Interviewer: The site's most distinctive residue is a tryptophan at the very end of the target, a BTB domain-containing protein from Aspergillus.

The target sequence: MFASSDLHTLNIESPRSQYFLNPLFSDIILICDGQYFPAHRPIICLQSRYFARTIDQSLSYPEMNRTRPILLRHTPPYLLIRVLEFLYKGDYTVSSATILSAIDSGLLHENTAVTRTPNANIANAVDRDRLAIRYAACFHARVYAQAEYLVIESLHALAADRFSTALW

The starting 85-residue minibinder: MSDEERQGKSIIRLLLEFLKKNIKFNDPEKLKKKQKEIEEESGGDADEEVQDLFDLLFKLVKKAKEKFGGDASADELLKAFDEDE

In silico complex, binder last:
């Protein structure tokens, strides 16, 4: 089993990472809580059997546009962004700063109920650190559930490992 | 099934894998110690989501001891848990 640092380094520098949330050469749209996320079939289908199967089935209906958006009814935007981060970069980030930045960036719908717990009103560094400790294991558990739903085995394993580390 | 129910079953599988890999958390006393450490590090207030996580862990450890004498595999526990629902 290879070290996680080797995987992390490879994915930060890969050409694929520059297409994360980039509409250039995008060939599919993911819709999540009314938000539109440009994506690239070769990247998202490589590791997700859910996307591979869903896109393959859409090609069985020729009167429908081959670029038909995929509606993700069970994935909140803040978790979708972590999934896409992994698929494009090989890693996902979690911290109070990452959660707050994602909410403030406008890439997430302002009303992402799962992330609207008290963290949106945290005013000082101590409260942010307490929130990060509180949510670290639970956040990885939520990523684990999404990886299971989207059938992304490598993310599923990574999230399980990070859950164990955060909880211990 | 509902989204909440599906997510809940995924979390149960995660917790069972965690317990299987981490023998020190199969001991209720060590789990209680870790719960207190997290509460102290987060300022003494128990977050409802974290509290629910530990409540579920304690239930899984208790069920393992009752049905299998503490030596159950994660698959056996998951099957037993699903049957009790």
């Amino acid at each position: 089993m290879f070290a996680s640092s080797d995987l992390h380094t490879l994915n930060i520098e890969s050409p694929r990472s520059q297409y994360f949330l980039n509409p250039l050469f995008s060939d599919i749209i993911l819709i999540c809580d009314g938000q539109y996320f440009p994506a690239h079939r070769p990247i998202i289908c490589l590791q997700s059997r859910y996307f591979a199967r869903t896109i393959d089935q859409s090609l069985s209906y020729p009167e429908m546009n081959r670029t038909r958006p995929i509606l993700l009814r069970h994935t909140p935007p803040y978790l979708l962004i972590r999934v896409l981060e992994f698929l494009y970069k090989g890693d996902y980030t979690v911290s109070s700063a990452t959660i707050l930045s994602a909410i403030d960036s406008g890439l997430l719908h302002e009303n992402t109920a799962v992330t609207r717990t008290p963290n949106a009103n945290i005013a000082n560094a101590v409260d942010r650190d307490r929130l990060a400790i509180r949510y670290a294991a639970c956040f990885h558990a939520r990523v684990y559930a999404q990886a299971e739903y989207l059938v992304i085995e490598s993310l599923h394993a990574l999230a399980a490992d990070r859950f164990s580390t955060a909880l211990w | 099934m509902s989204d909440e129910e599906r997510q809940g079953k995924s979390i149960i599988r995660l917790l069972l894998e965690f317990l299987k890999k981490n023998i020190k958390f199969n001991d209720p006393e060590k789990l209680k110690k870790k719960q207190k450490e997290i509460e102290e590090e987060s300022g003494g207030d128990a977050d409802e989501e974290v509290q629910d996580l530990f409540d579920l862990l304690f239930k899984l450890v208790k069920k393992a001891k009752e049905k299998f004498g503490g030596d159950a595999s994660a698959d056996e526990l998951l099957k037993a848990f699903d049957e009790d629902e």

Designer: That is Trp168, beside a largely hydrophobic helical surface including Phe163 and Leu167. Every structure and binding verdict here comes from computation, not experiment. Mutated residues are always the binder's; the partners they touch are the target's.

Interviewer: Ser10 meets Ala145 and hydrogen-bonds to Glu148, while Glu17, Asn22 and Glu41 graze Tyr144, Ser164 and Arg130 respectively. What's the binding outcome of S10F/E17D/N22L/E41T?

Designer: A large predicted reduction, with no reliable placement. Phenylalanine cannot make serine's hydrogen bond and may crowd the helix.

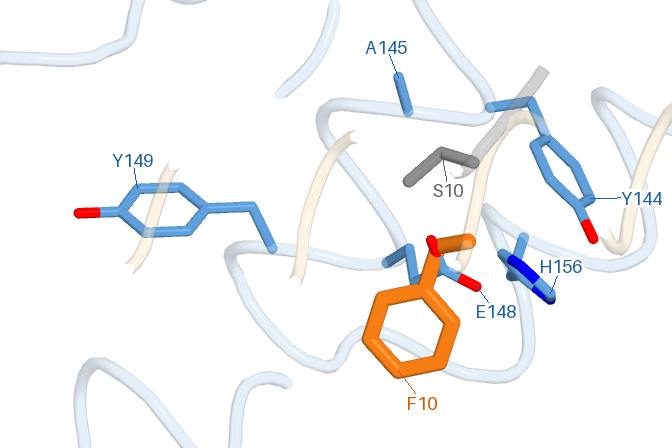
S10F overlaid on the starting pose near Ala145 and Glu148, with old side chains gray, new ones orange and target residues blue. Dashes in these pictures mark polar contacts in a single prediction; the discussion ignores those that don't recur across predictions.

Interviewer: Phe18 rests against Phe163, Ser164 and Leu167, and Lys24 against Trp168. Glu49 touches Cys138 and pairs with Arg142. How does F18R/K24P/E49R look?

Designer: Very poor; the model finds no convincing complex. One arginine probably brings charge into a greasy patch, while the other faces a like charge.

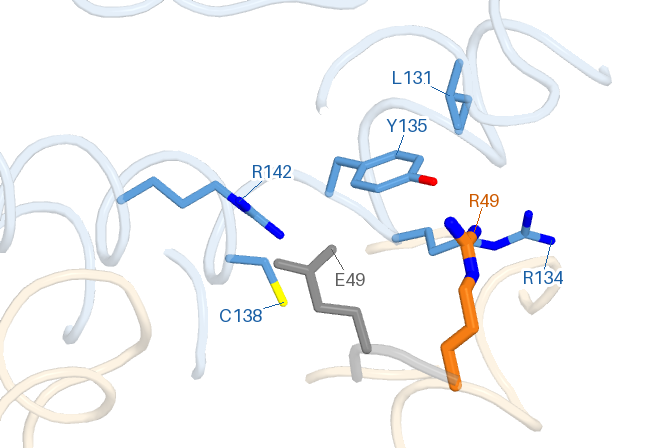
E49R overlaid on the starting pose near Cys138 and Arg142.

Interviewer: Arg13 forms a salt bridge with Glu148, Glu17 skims Tyr144, and Leu53 meets Phe163. Give me a call on R13L/E17Y/L53A: keep, cut, or indifferent?

Designer: Cut; predicted binding worsens sharply and the placement is uncertain. Giving up both a charge pair and hydrophobic bulk could explain it.

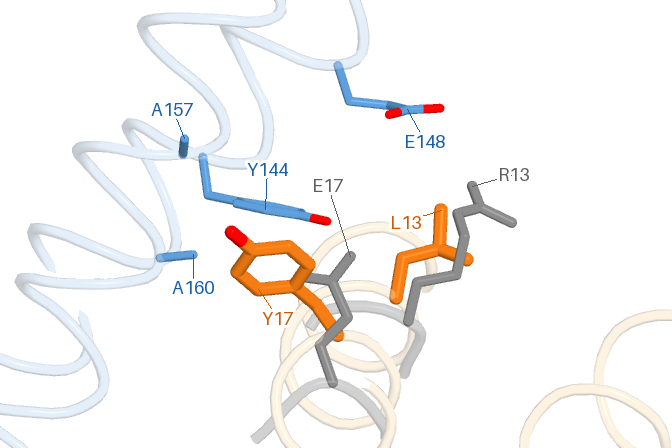
R13L and E17Y with Tyr144 and Glu148.

Interviewer: What's the outcome of K24F/G43Q/E49L? Lys24 lies against Trp168, Gly43 has no lasting partner, and Glu49 has Cys138 and Arg142.

Designer: A steep predicted drop. Phe24 leaves Trp168, Gln43 only brushes Arg130, and Leu49 keeps a faint touch on Cys138 without the salt bridge. Extra hydrophobicity apparently buys no packing here.

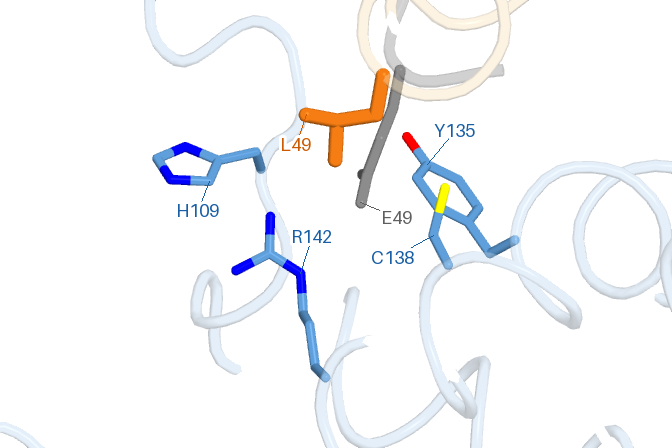
E49L with Cys138 and Arg142.

Interviewer: Ser10 and Arg13 both engage Glu148, and Phe54 sits against Leu167. How does S10T/R13I/F54Y look?

Designer: Much weaker, by prediction. Thr10 and Ile13 reach Tyr144, and Tyr54 hydrogen-bonds to Leu167's backbone. But neither Glu148 link survives, and the binder's Phe18 and Leu53 lose Phe163, which likely outweighs the gains.

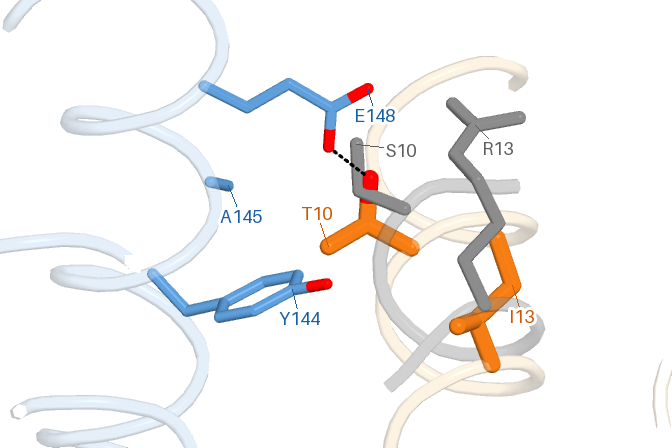
S10T and R13I with Tyr144, Ala145 and Glu148.

Interviewer: Glu17 and Glu41 only skim Tyr144 and Arg130, and Gly43 is free. Keep or cut E17D/E41F/G43S?

Designer: Cut; expected binding falls heavily, with no settled pose. Such light contacts don't explain that.

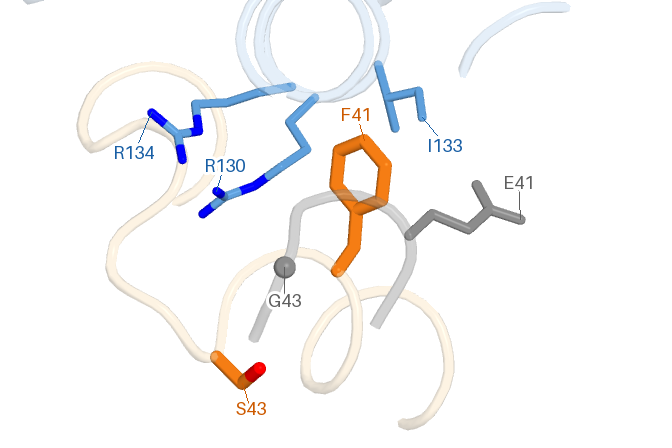
E41F and G43S overlaid on the starting pose near Arg130 and Arg134.

Interviewer: What about N22D/E41A/G43P? Asn22 grazes Ser164, Glu41 grazes Arg130, and Gly43 sits partnerless in a loop.

Designer: Another large predicted reduction, without a trustworthy pose. The loop may need a backbone shape that glycine allows and proline forbids.

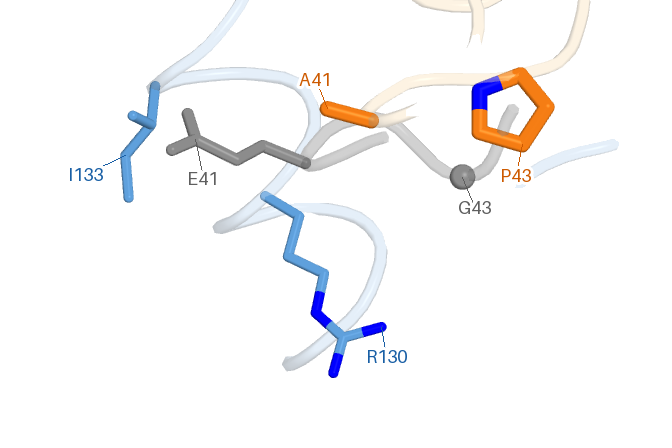
E41A and G43P with Arg130 and Ile133.

Interviewer: Glu17 brushes Tyr144, Lys34 leans on Trp168, and Asp47 skims Arg134 and Tyr135. How does E17Q/K34R/D47P look?

Designer: Very promising: predicted binding improves greatly, making this the current lead. Arg34 lies against Leu167 and Trp168 and hydrogen-bonds to their backbone and Ala166's. Pro47 settles onto Arg134 and Tyr135, while Gln17 still just brushes Tyr144. The binder's Ser42 and Asp45 also engage Arg134, and its Val50 gains Cys138. Arginine's several donors plausibly suit the exposed carbonyls, and proline may stiffen the loop, though neither is tested alone.

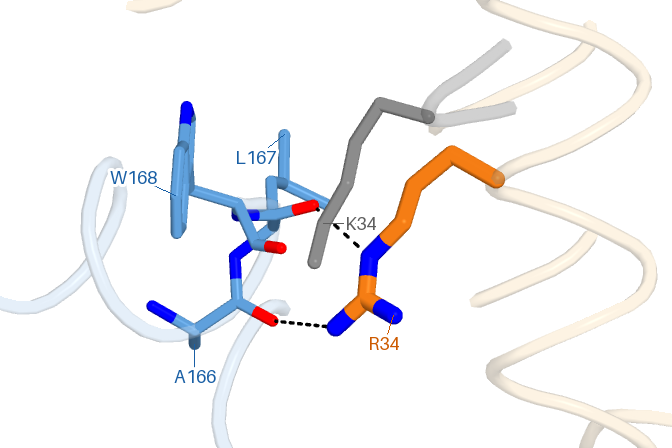
K34R with Ala166, Leu167 and Trp168.

Interviewer: Asp3 hydrogen-bonds to His74, and Ser42 to Arg134. Leu14 nestles among Ala141, Tyr144, Ala160 and Phe163. Your call on D3S/L14V/S42A?

Designer: Cut; modelled binding worsens. Ser3 keeps its hydrogen bond, Ala42 touches Arg134 without one, and Val14 loses Ala141. Valine may be too short for that pocket.

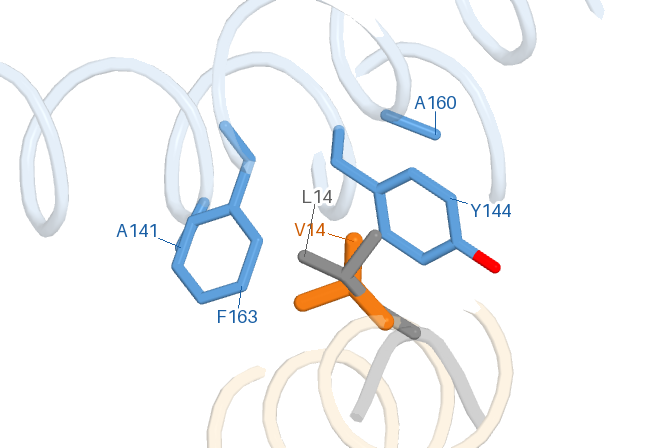
L14V with Ala141, Tyr144, Ala160 and Phe163.

Interviewer: Gln7 grazes Arg142 and Ala145, Asn22 grazes Ser164, Ile38 meets Leu167, and Glu41's backbone bonds to Arg130. What's the outcome of Q7S/N22D/I38A/E41D?

Designer: A severe predicted reduction, with no dependable docking. Alanine may leave a gap beside Leu167.

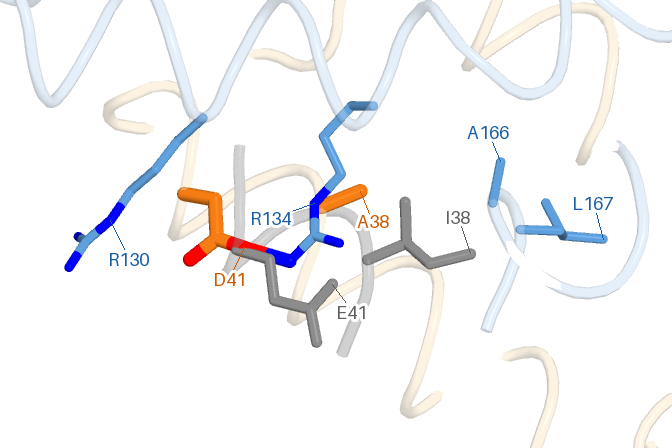
E41D and I38A with Arg130 and Leu167.

Interviewer: Gln7 has those same light contacts, and neither Lys30 nor Lys33 holds the target. How does Q7E/K30R/K33A look?

Designer: Unremarkable, with predicted binding essentially unchanged, so the current lead stays. Glu7 mirrors glutamine, Arg30 brushes Trp168, Ala33 stays clear, and the binder's Glu48 gains His109. These look like peripheral changes.

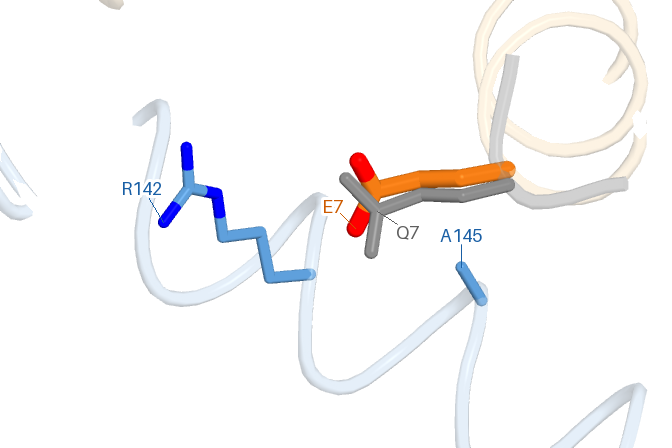
Q7E with Arg142 and Ala145.

Interviewer: Asp3 bonds to His74 and Ser42 to Arg134, while Lys30 and Asp84 lack steady partners. Keep or cut D3S/K30R/S42A/D84M?

Designer: Keep; computed binding improves, and this becomes the current lead. Ser3 retains His74, Ala42 rests on Arg134, and Arg30 and Met84 make no lasting contact. The binder's Gln7 gains packing with Ala145, and its Ser10 with Tyr144, but the cause is unclear. Since D3S and S42A are tolerated here, L14V becomes the likelier culprit earlier.

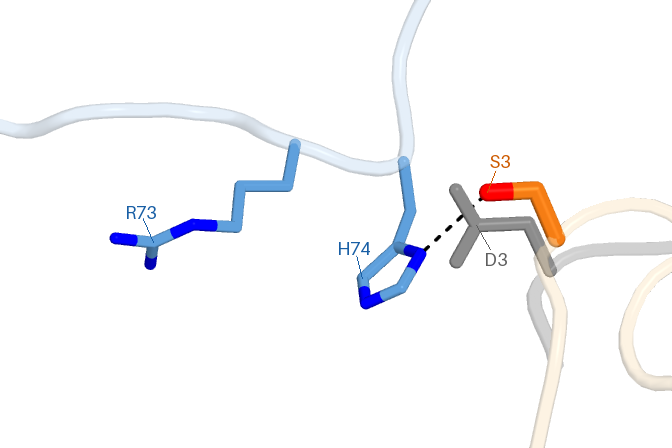
D3S with Arg73 and His74.

Interviewer: Arg34 grips Leu167 and Trp168, Gly43 skims Arg130, and Glu49 meets Cys138 and Arg142. What's the outcome of R34I/G43D/E49L?

Designer: A large predicted loss, and no credible pose. Isoleucine and leucine cannot supply the polar links they replace, a likely cost.

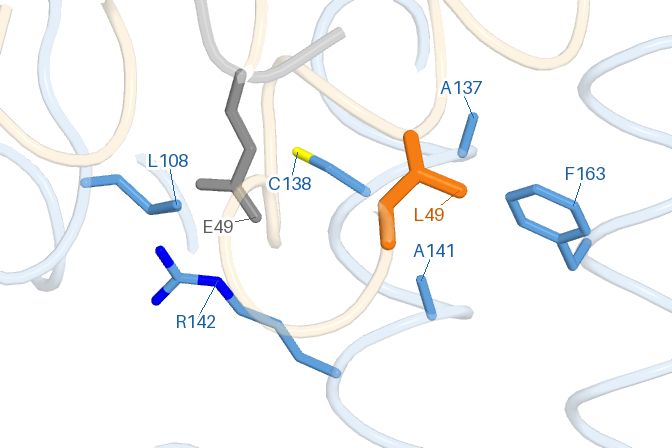
E49L overlaid on the lead's pose near Cys138 and Arg142.

Interviewer: Leu14 fills its pocket, Ile38 touches Leu167, Glu41's backbone holds Arg130, and Glu49 pairs with Arg142. How does L14A/I38V/E41Q/E49P look?

Designer: Very poor; predicted binding deteriorates and the placement is unresolved. Two hydrophobic side chains shrink, and proline may disturb the third helix.

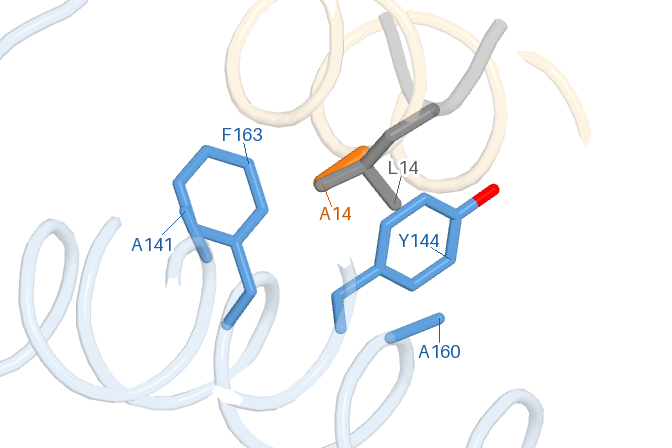
L14A with Ala141, Tyr144, Ala160 and Phe163.

Interviewer: Ser10 touches Tyr144 and Ala145 and bonds to Glu148. Ile11 grazes Ala141, and Asp45's backbone bonds to Arg134. Your call on S10D/I11V/D45A?

Designer: Cut; expected binding worsens greatly. The pose shifts: Asp10 keeps only Ala145, Val11 loses contact, and Ala45 merely skims Arg134. The binder's Ser3 loses its His74 bond, and its Gln7 slips off Ala145. Repulsion between Asp10 and Glu148 may contribute.

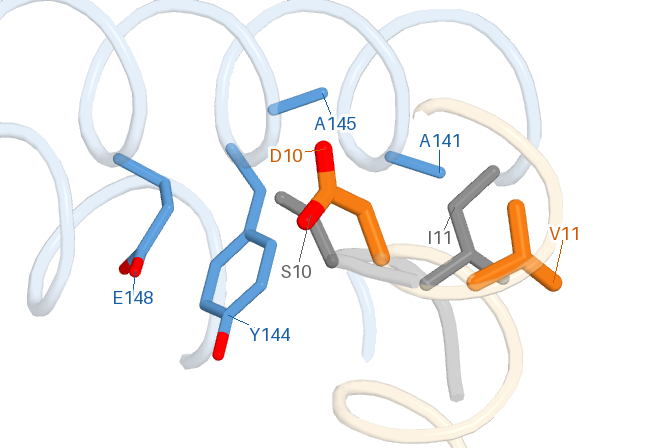
S10D and I11V with Ala141, Ala145 and Glu148.

Interviewer: Leu14 occupies its pocket, Lys21 pairs with Asp161, Asp45 bonds to Arg134, and Pro47 rests on Arg134 and Tyr135. What's the outcome of L14F/K21R/D45Y/P47S?

Designer: A major predicted reduction, with no stable placement. Phenylalanine may overfill the pocket, and the loop may slacken without proline.

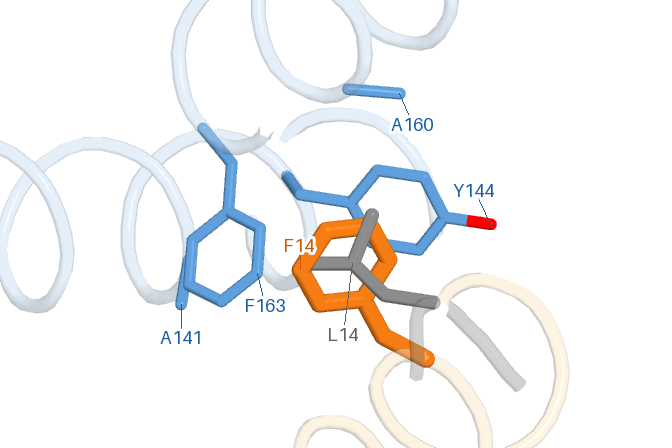
L14F with Ala141, Tyr144, Ala160 and Phe163.

Interviewer: Leu14 sits in that pocket, Lys24 meets Trp168, and Leu53 now lies against Ala137 and Cys138. How does L14I/K24R/L53F look?

Designer: Far weaker in the predictions, with no assured pose. Isoleucine matches leucine's size but branches earlier, so shape may matter; a bulkier Phe53 could equally be responsible.

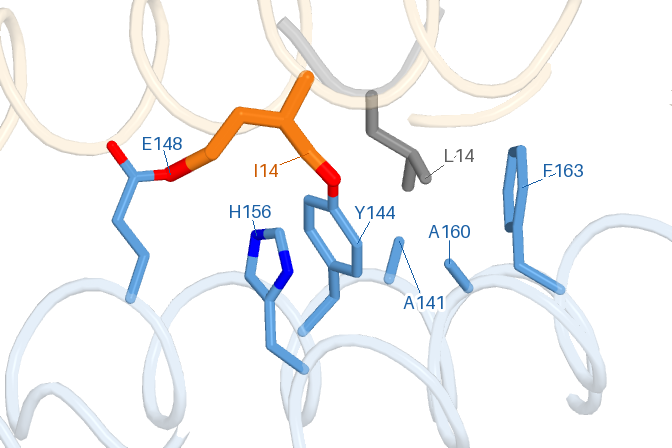
L14I with Ala141, Tyr144, Ala160 and Phe163.

Interviewer: Gln7 rests on Ala145, Ile38 on Leu167, and Glu48 brushes His109. Keep or cut Q7E/I38L/E48K?

Designer: Keep; predicted binding improves, giving a new lead. Leu38 retains Leu167, Glu7 skims Arg142 and Ala145, and Lys48 still brushes His109. The binder's Ser10 loses Tyr144, and its Glu49 trades the Arg142 salt bridge for packing with Leu108 and hydrogen bonds to His109's side chain and backbone. That rearrangement may explain the gain, though no single mutation can be credited.

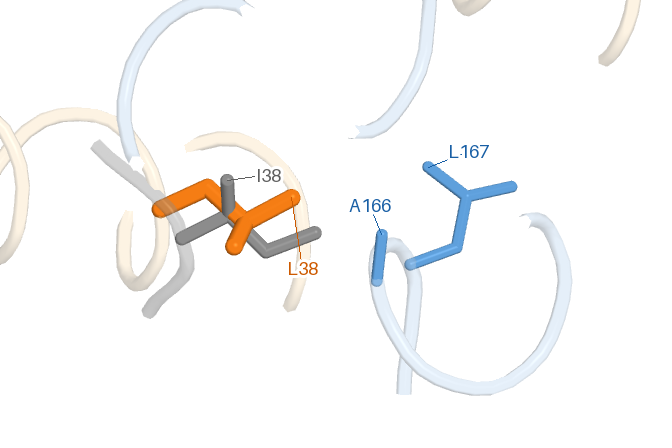
I38L with Ala166 and Leu167.

Interviewer: Which candidate is best overall?

Designer: That one, with a confidently modelled interface and far better predicted binding than the start. It carries E17Q/K34R/D47P, D3S/K30R/S42A/D84M and Q7E/I38L/E48K.

Its sequence: MSSEEREGKSIIRLLLQFLKKNIKFNDPERLKKRQKELEEEAGGDAPKEVQDLFDLLFKLVKKAKEKFGGDASADELLKAFDEME

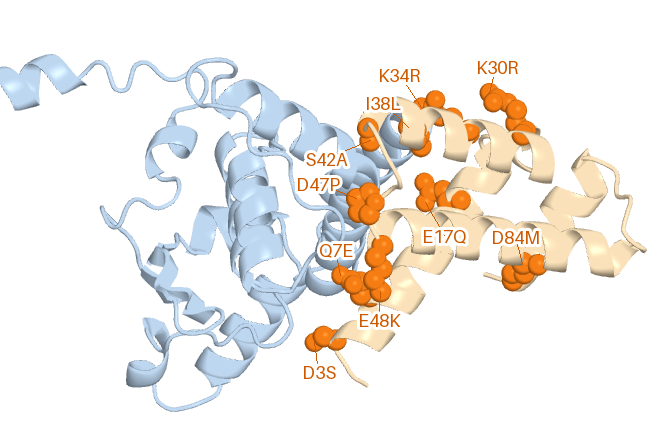
The final complex, target pale blue and binder pale orange, with side chains that differ from the start as orange spheres.

Interviewer: What does this target want from a binder?

Designer: The predictions favor a close-fitting hydrophobic center: the binder's Leu14 between Ala141, Tyr144, Ala160 and Phe163, with its Leu15, Phe18, Leu38, Leu53 and Phe54 covering the Phe163 and Leu167 patch. Around that, they favor Ser10 and Arg13 facing the target's Glu148, Arg34 bonding to the backbone at Trp168, Pro47 against Arg134 and Tyr135, and Glu49 as a polar partner for His109 or Arg142.

They disfavor reshaping Leu14, shrinking the central side chains, putting acid or bulk at binder position 10, and swapping those polar anchors for hydrophobic residues. Every candidate replacing the binder's Lys24, Glu41 or Gly43 also fares badly. Because mutations always come in groups, each single-position preference remains an inference.